The target was a DUF6933 domain-containing protein from Nitrospirota.

Target sequence: MRIIHCTKKLLKELDVSLVEPDKIPQPTEGLGNWYANLLRIDRRKCLLFTNEKSLYTFLIPKVLKANLKNIEEEFLIHLSYNLQNEGFGLEVINKIMQEYQEIGFAKTSNRQVLGSMNEFAFQYEVLIEQKEGLENIRILELNKHINRTIMGALKYKYPIEALRNLLKSH

Starting minibinder sequence: MSEAQKRLIRAGDELVEKAKREGGVTKEEIDRFVEQAKKDGNSKNDIINALLVQVLELMAYNYDKQQPTMVLQVRAIRKVTRS

All structures and binding effects were predicted by evaluating modelled interfaces, and none was measured.

Once Met59Leu and Met70Gln were made, the binder was predicted to grip the target far more loosely than the starting sequence did. Leu59, in the binder's third helix, still met target Ile77 and Tyr81, but Gln70, in the fourth, only grazed target Ile77. A polar amide may have covered this hydrophobic residue poorly, although the leucine could also have contributed.

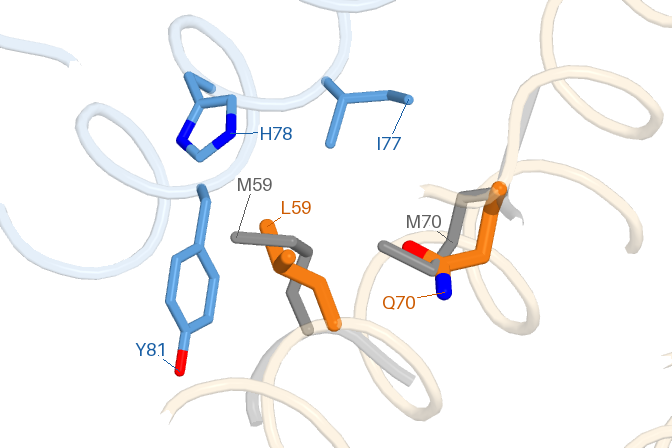
Met59Leu and Met70Gln near target Ile77, His78 and Tyr81, with old side chains gray, new ones orange and target residues blue. Here and below, any dashes link polar atoms that lie close in one sampled model; a bond that most other predictions lack is treated as absent in the text.

The Lys65Arg/Ile77Val mutant seemed, in the model, to bind less strongly than the parent sequence. Binder loop position 65 made no lasting contact in either form. Val77 still reached target Met97, but binder Val74 no longer did, and binder Ile48 lost target Asn94 and Gln98. The smaller side chain may have thinned the packing around Met97.

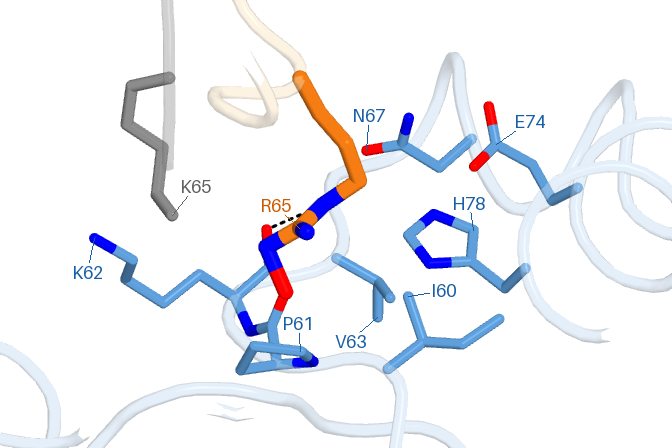
Lys65Arg near target Lys62, Asn67 and Glu74, with the old binder overlaid on the new pose.

Swapping in Ala37Gly and Thr81Ile left a stronger predicted binder, which became the parent sequence. Binder position 37, in the second helix, lay outside the interface. Ile81, in the fourth, kept the threonine's contacts with target Gln98 and Gln101 and added Met97, a suitable partner for a hydrocarbon side chain. This plausibly explained the gain. Binder Ile48 and Val74 lost the same contacts as in the previous mutant, suggesting that those were dispensable.

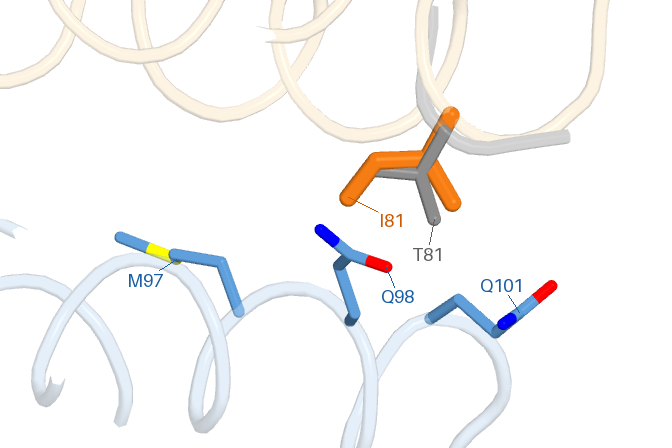
Thr81Ile beside target Met97, Gln98 and Gln101.

When the binder took on Val53Ala and Val71Ser, its predicted engagement was severely impaired. Both residues at binder position 53 only brushed target Leu90. Val71 had rested against target Asn70 and Glu73, whereas Ser71 reached only Glu73. Reduced nonpolar bulk may have mattered, but the contacts changed little for so large an effect.

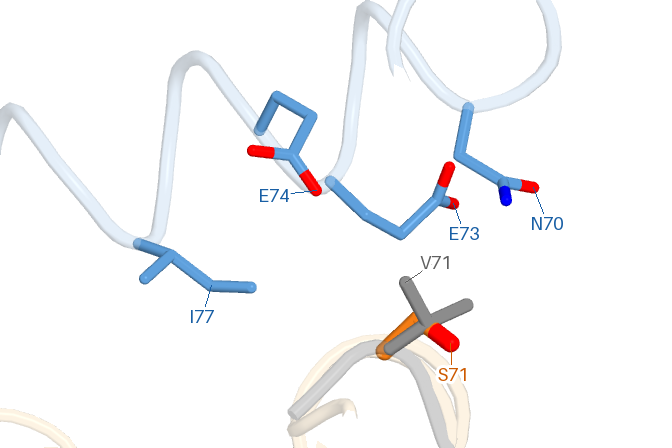
Val71Ser beside target Asn70, Glu73, Glu74 and Ile77.

In the Leu52Ile/Tyr63Lys mutant, the computed hold on the target was stronger, and both substitutions were carried forward. Ile52, in the third helix, retained the leucine's contacts with target Leu90, Ile93, Asn94 and Met97. In the binder's loop, Tyr63 had lain against target Tyr81 and Ile139, whereas Lys63 had no stable partner. Binder Ala60 also left Tyr81, but neighbouring Asp64 now hydrogen-bonded to it and touched target Leu140. Either this rearrangement or the isoleucine's shape could have helped.

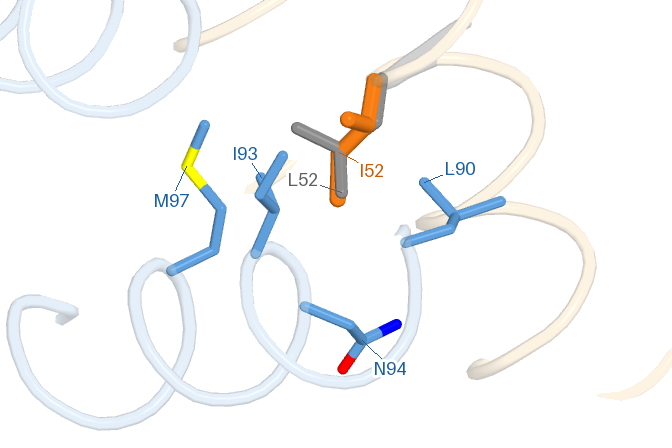
Leu52Ile among target Leu90, Ile93, Asn94 and Met97.

With Leu56Phe and Gln66Asn, the binder was expected to grip about as tightly as the parent sequence, which was retained. Phe56 added target Ile93 to the leucine's contacts with Ser80, Tyr81 and Gln84. The shorter Asn66 lost the loop's hydrogen bond to target Glu74, but binder Gln67 supplied another. Binder Asn45 and Asp64 also lost hydrogen bonds, so gains and losses may have cancelled.

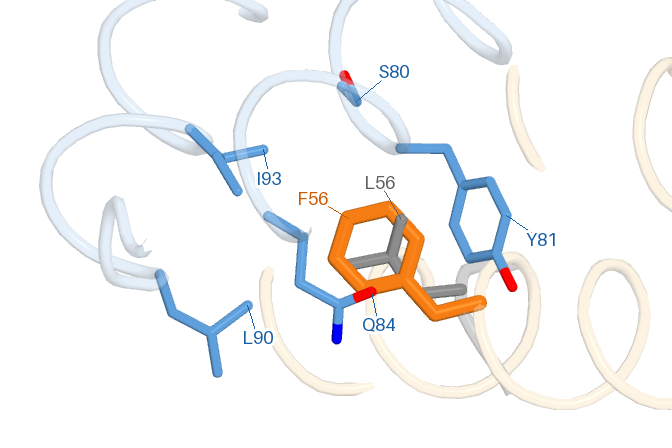
Leu56Phe beside target Ser80, Tyr81, Gln84, Leu90 and Ile93.

The Asp64Trp/Gln66Asn mutant appeared to match the parent sequence in predicted affinity and was not kept. Trp64 gave up target Tyr81 and Leu140 and lay against target Lys62, while binder Gln67 again replaced Gln66 at target Glu74. The loop apparently had several comparable arrangements.

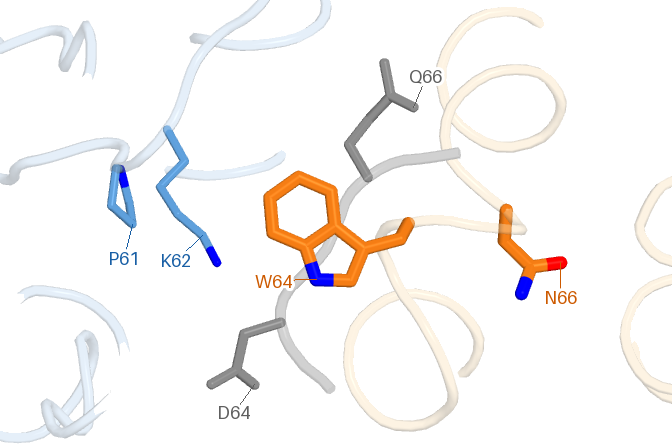
Asp64Trp and Gln66Asn near target Pro61 and Lys62, with the old binder overlaid on the new pose.

Introducing Ile52Val and Gln66Arg gave an about equally good binder in the model, and the parent sequence stood. Val52 lost target Asn94 but kept the hydrophobic Leu90, Ile93 and Met97. Arg66 touched target Asn67 and replaced the hydrogen bond to Glu74 with a salt bridge, whose benefit may have been limited by solvent exposure.

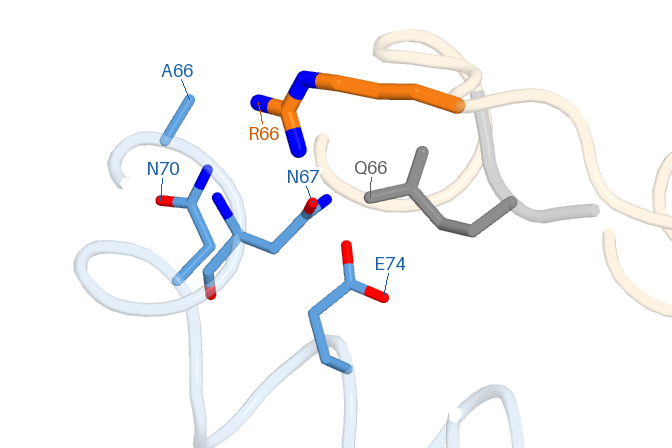
Gln66Arg near target Asn67, Asn70 and Glu74, with the old binder overlaid on the new pose.

On adopting Asn49Asp and Gln66Phe, the binder showed impaired engagement in the prediction. Asp49, in the third helix, kept the hydrogen bond to target Asn94 but lost Leu90. Phe66 could not hydrogen-bond to target Glu74 and only skimmed Asn67. Binder Asn45 and Asp64 also lost their hydrogen bonds. Unlike in the Asn66 mutants, no substitute bond to Glu74 formed, which may have contributed.

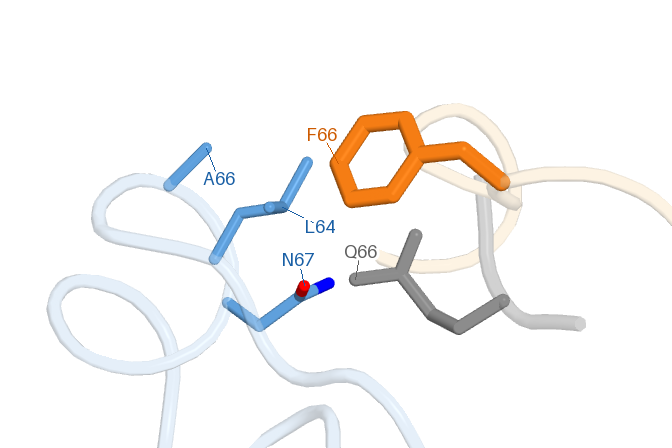
Gln66Phe near target Leu64, Ala66 and Asn67, with the old binder overlaid on the new pose.

In the Ile52Tyr/Arg75Leu mutant, the predicted hold was far weaker. The binder could not be placed reliably, so its new contacts were unknown. Tyrosine may have been too large for the site around target Leu90, Ile93 and Met97. Leucine could reproduce neither the salt bridge from binder Arg75 to target Glu73 nor its hydrogen bond to target Asn70.

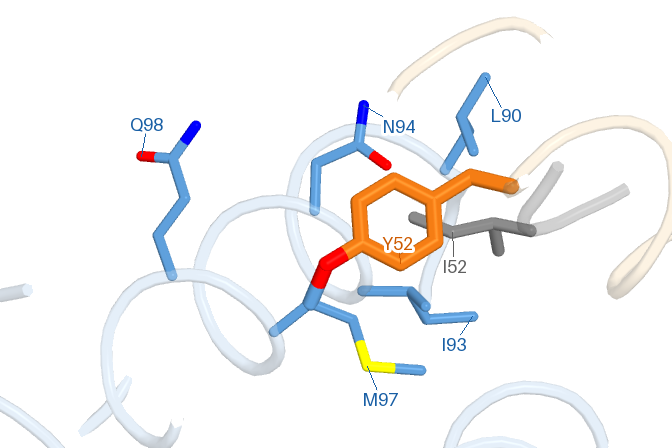
Ile52Tyr near target Leu90, Ile93, Asn94, Met97 and Gln98.

Once Ile77Leu and Arg78Asn were introduced, the modelled grip was much looser than that of the parent sequence. Here too, the binding position was uncertain. Binder Ile77 had contacted target Met97, while Arg78 had formed a salt bridge with target Glu72 and a hydrogen bond to the Gln101 backbone. Short, neutral asparagine was a poor chemical match for that role, though its effect was not separated from the leucine's.

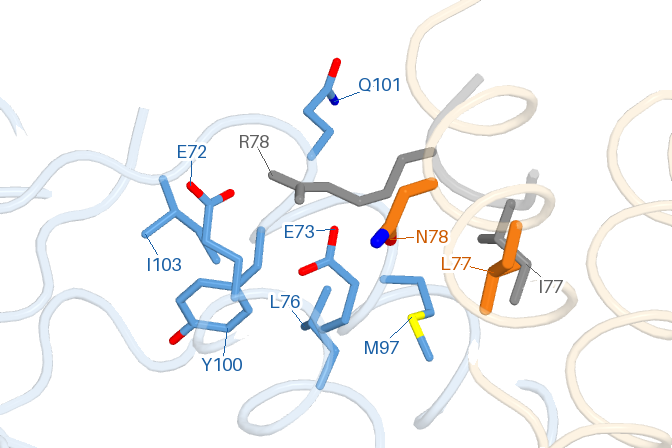
Arg78Asn and Ile77Leu near target Glu72, Met97 and Gln101, with the mutant overlaid on the earlier pose.

The Met59Phe/Asp64Glu mutant seemed, by computation, to bind far less strongly than the parent sequence. Phe59 kept target Ile77 and Tyr81 and added His78, while Glu64 lost Tyr81 and Leu140. Because Trp64 had shed the same contacts without a net penalty, the rigid ring at binder position 59 was the likelier cause, although the contacts did not explain the size of the drop.

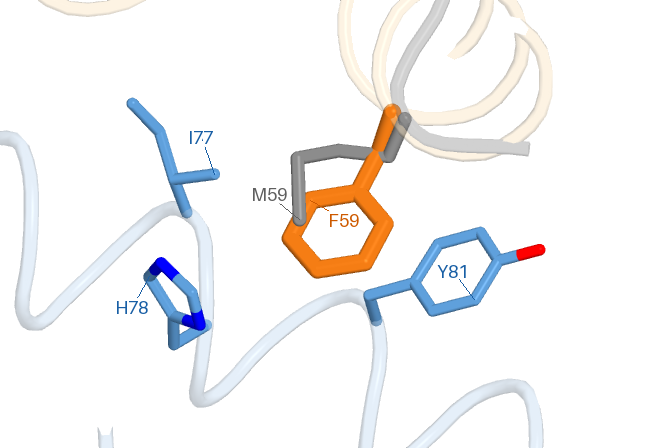
Met59Phe beside target Ile77, His78 and Tyr81.

Swapping in Ile52Asn and Leu56Val left a much weaker predicted binder. Asn52 hydrogen-bonded to target Asn94 but abandoned Leu90, Ile93 and Met97, and Val56 made only glancing contacts with target Gln84, Leu90 and Ile93. The binder shifted, and its Val55 lost target Ile77. A new hydrogen bond apparently could not replace the hydrophobic packing.

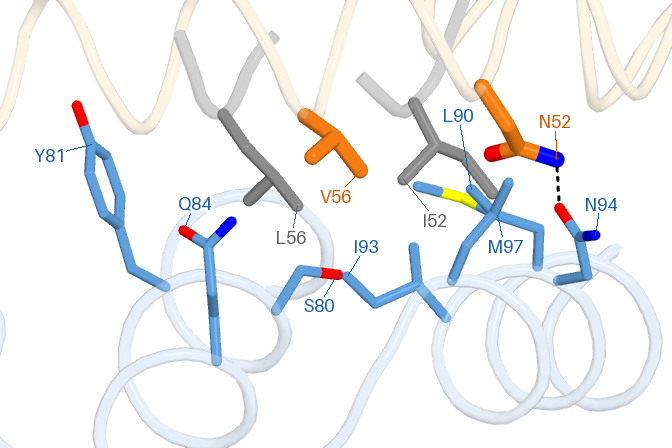
Ile52Asn and Leu56Val near target Gln84, Leu90, Ile93, Asn94 and Met97.

When the binder took on Leu56Thr and Arg78Lys, its expected engagement was roughly preserved, and the parent sequence remained. Thr56 lost target Ser80 but still touched Tyr81 and hydrogen-bonded to Gln84. Lys78 lost the bond to the target Gln101 backbone but kept the salt bridge with Glu72, suggesting that charge mattered more there.

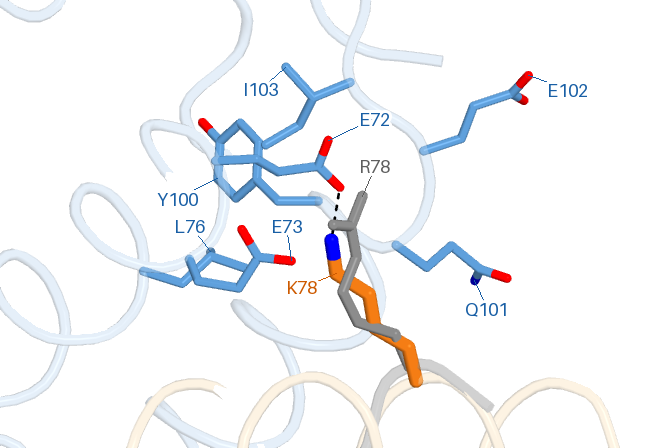
Arg78Lys near target Glu72, Glu73 and Gln101.

In the Ile48Gln/Ile81Glu mutant, the computed hold was weaker. Binder position 48 remained marginal, with faint contacts around target Asn94. Glu81 kept target Gln98 and Gln101 but lost Met97, the contact gained with Thr81Ile, supporting a preference for a hydrophobic residue there.

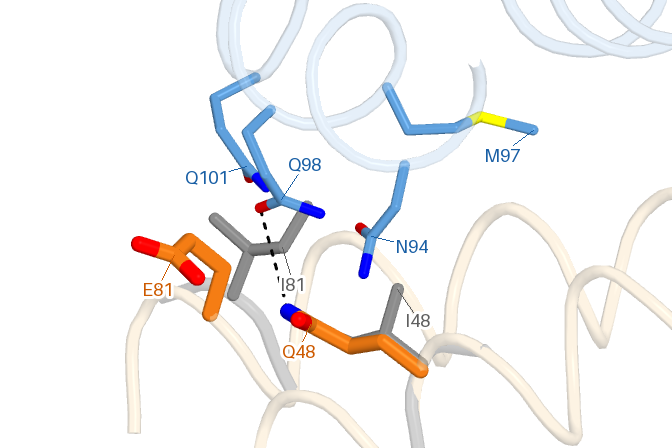
Ile81Glu and Ile48Gln near target Asn94, Met97, Gln98 and Gln101.

With Met70Arg and Val71Ile, the binder was predicted to grip about as tightly as the parent sequence, and neither substitution was kept. Arg70 maintained the contact with target Ile77 that Gln70 had nearly lost, probably through its longer aliphatic stem. Ile71 added target Glu74 to Asn70 and Glu73, while binder Asp64 lost target Tyr81 and Leu140.

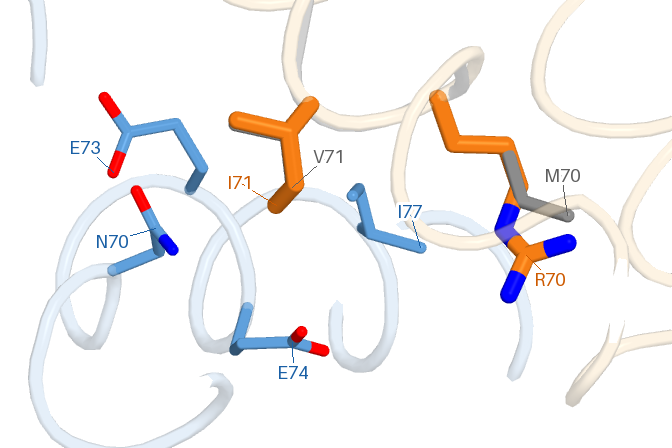
Val71Ile and Met70Arg beside target Asn70, Glu73, Glu74 and Ile77.

The best design carried Ala37Gly, Leu52Ile, Tyr63Lys and Thr81Ile. It was predicted to bind far better than the starting sequence, through a confidently modelled interface.

Final sequence: MSEAQKRLIRAGDELVEKAKREGGVTKEEIDRFVEQGKKDGNSKNDIINALIVQVLELMAYNKDKQQPTMVLQVRAIRKVIRS

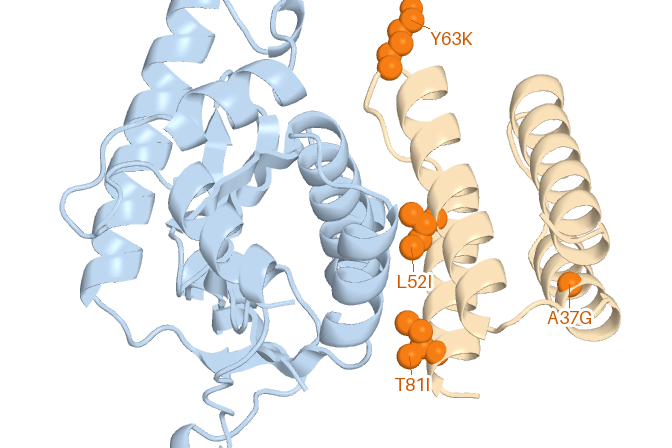
The final complex, with the target pale blue, the binder pale orange and side chains that differ from the start as orange spheres.

Because substitutions were paired, preferences at single positions remained inferences. The predictions favored hydrophobic coverage of the target's helical face by the binder's third and fourth helices: a branched aliphatic residue at binder position 52 against target Leu90, Ile93 and Met97, and isoleucines at 77 and 81 against Met97. Target Ile77 and Tyr81 were best served by methionine at binder position 59, with a long side chain at 70 also covering Ile77. Valine or isoleucine suited position 71.

Around this core, the predictions favored positive residues at binder positions 75 and 78 for target Glu73 and Glu72, asparagine at 49 for target Asn94, and a hydrogen-bond donor in the loop for target Glu74. Binder positions 56, 64 and 66 accepted varied side chains. Changes to avoid, judging by the weaker predicted mutants, included aromatic or polar residues at 52, leucine or phenylalanine at 59, serine at 71, glutamate at 81 and loss of the charge at 75 or 78.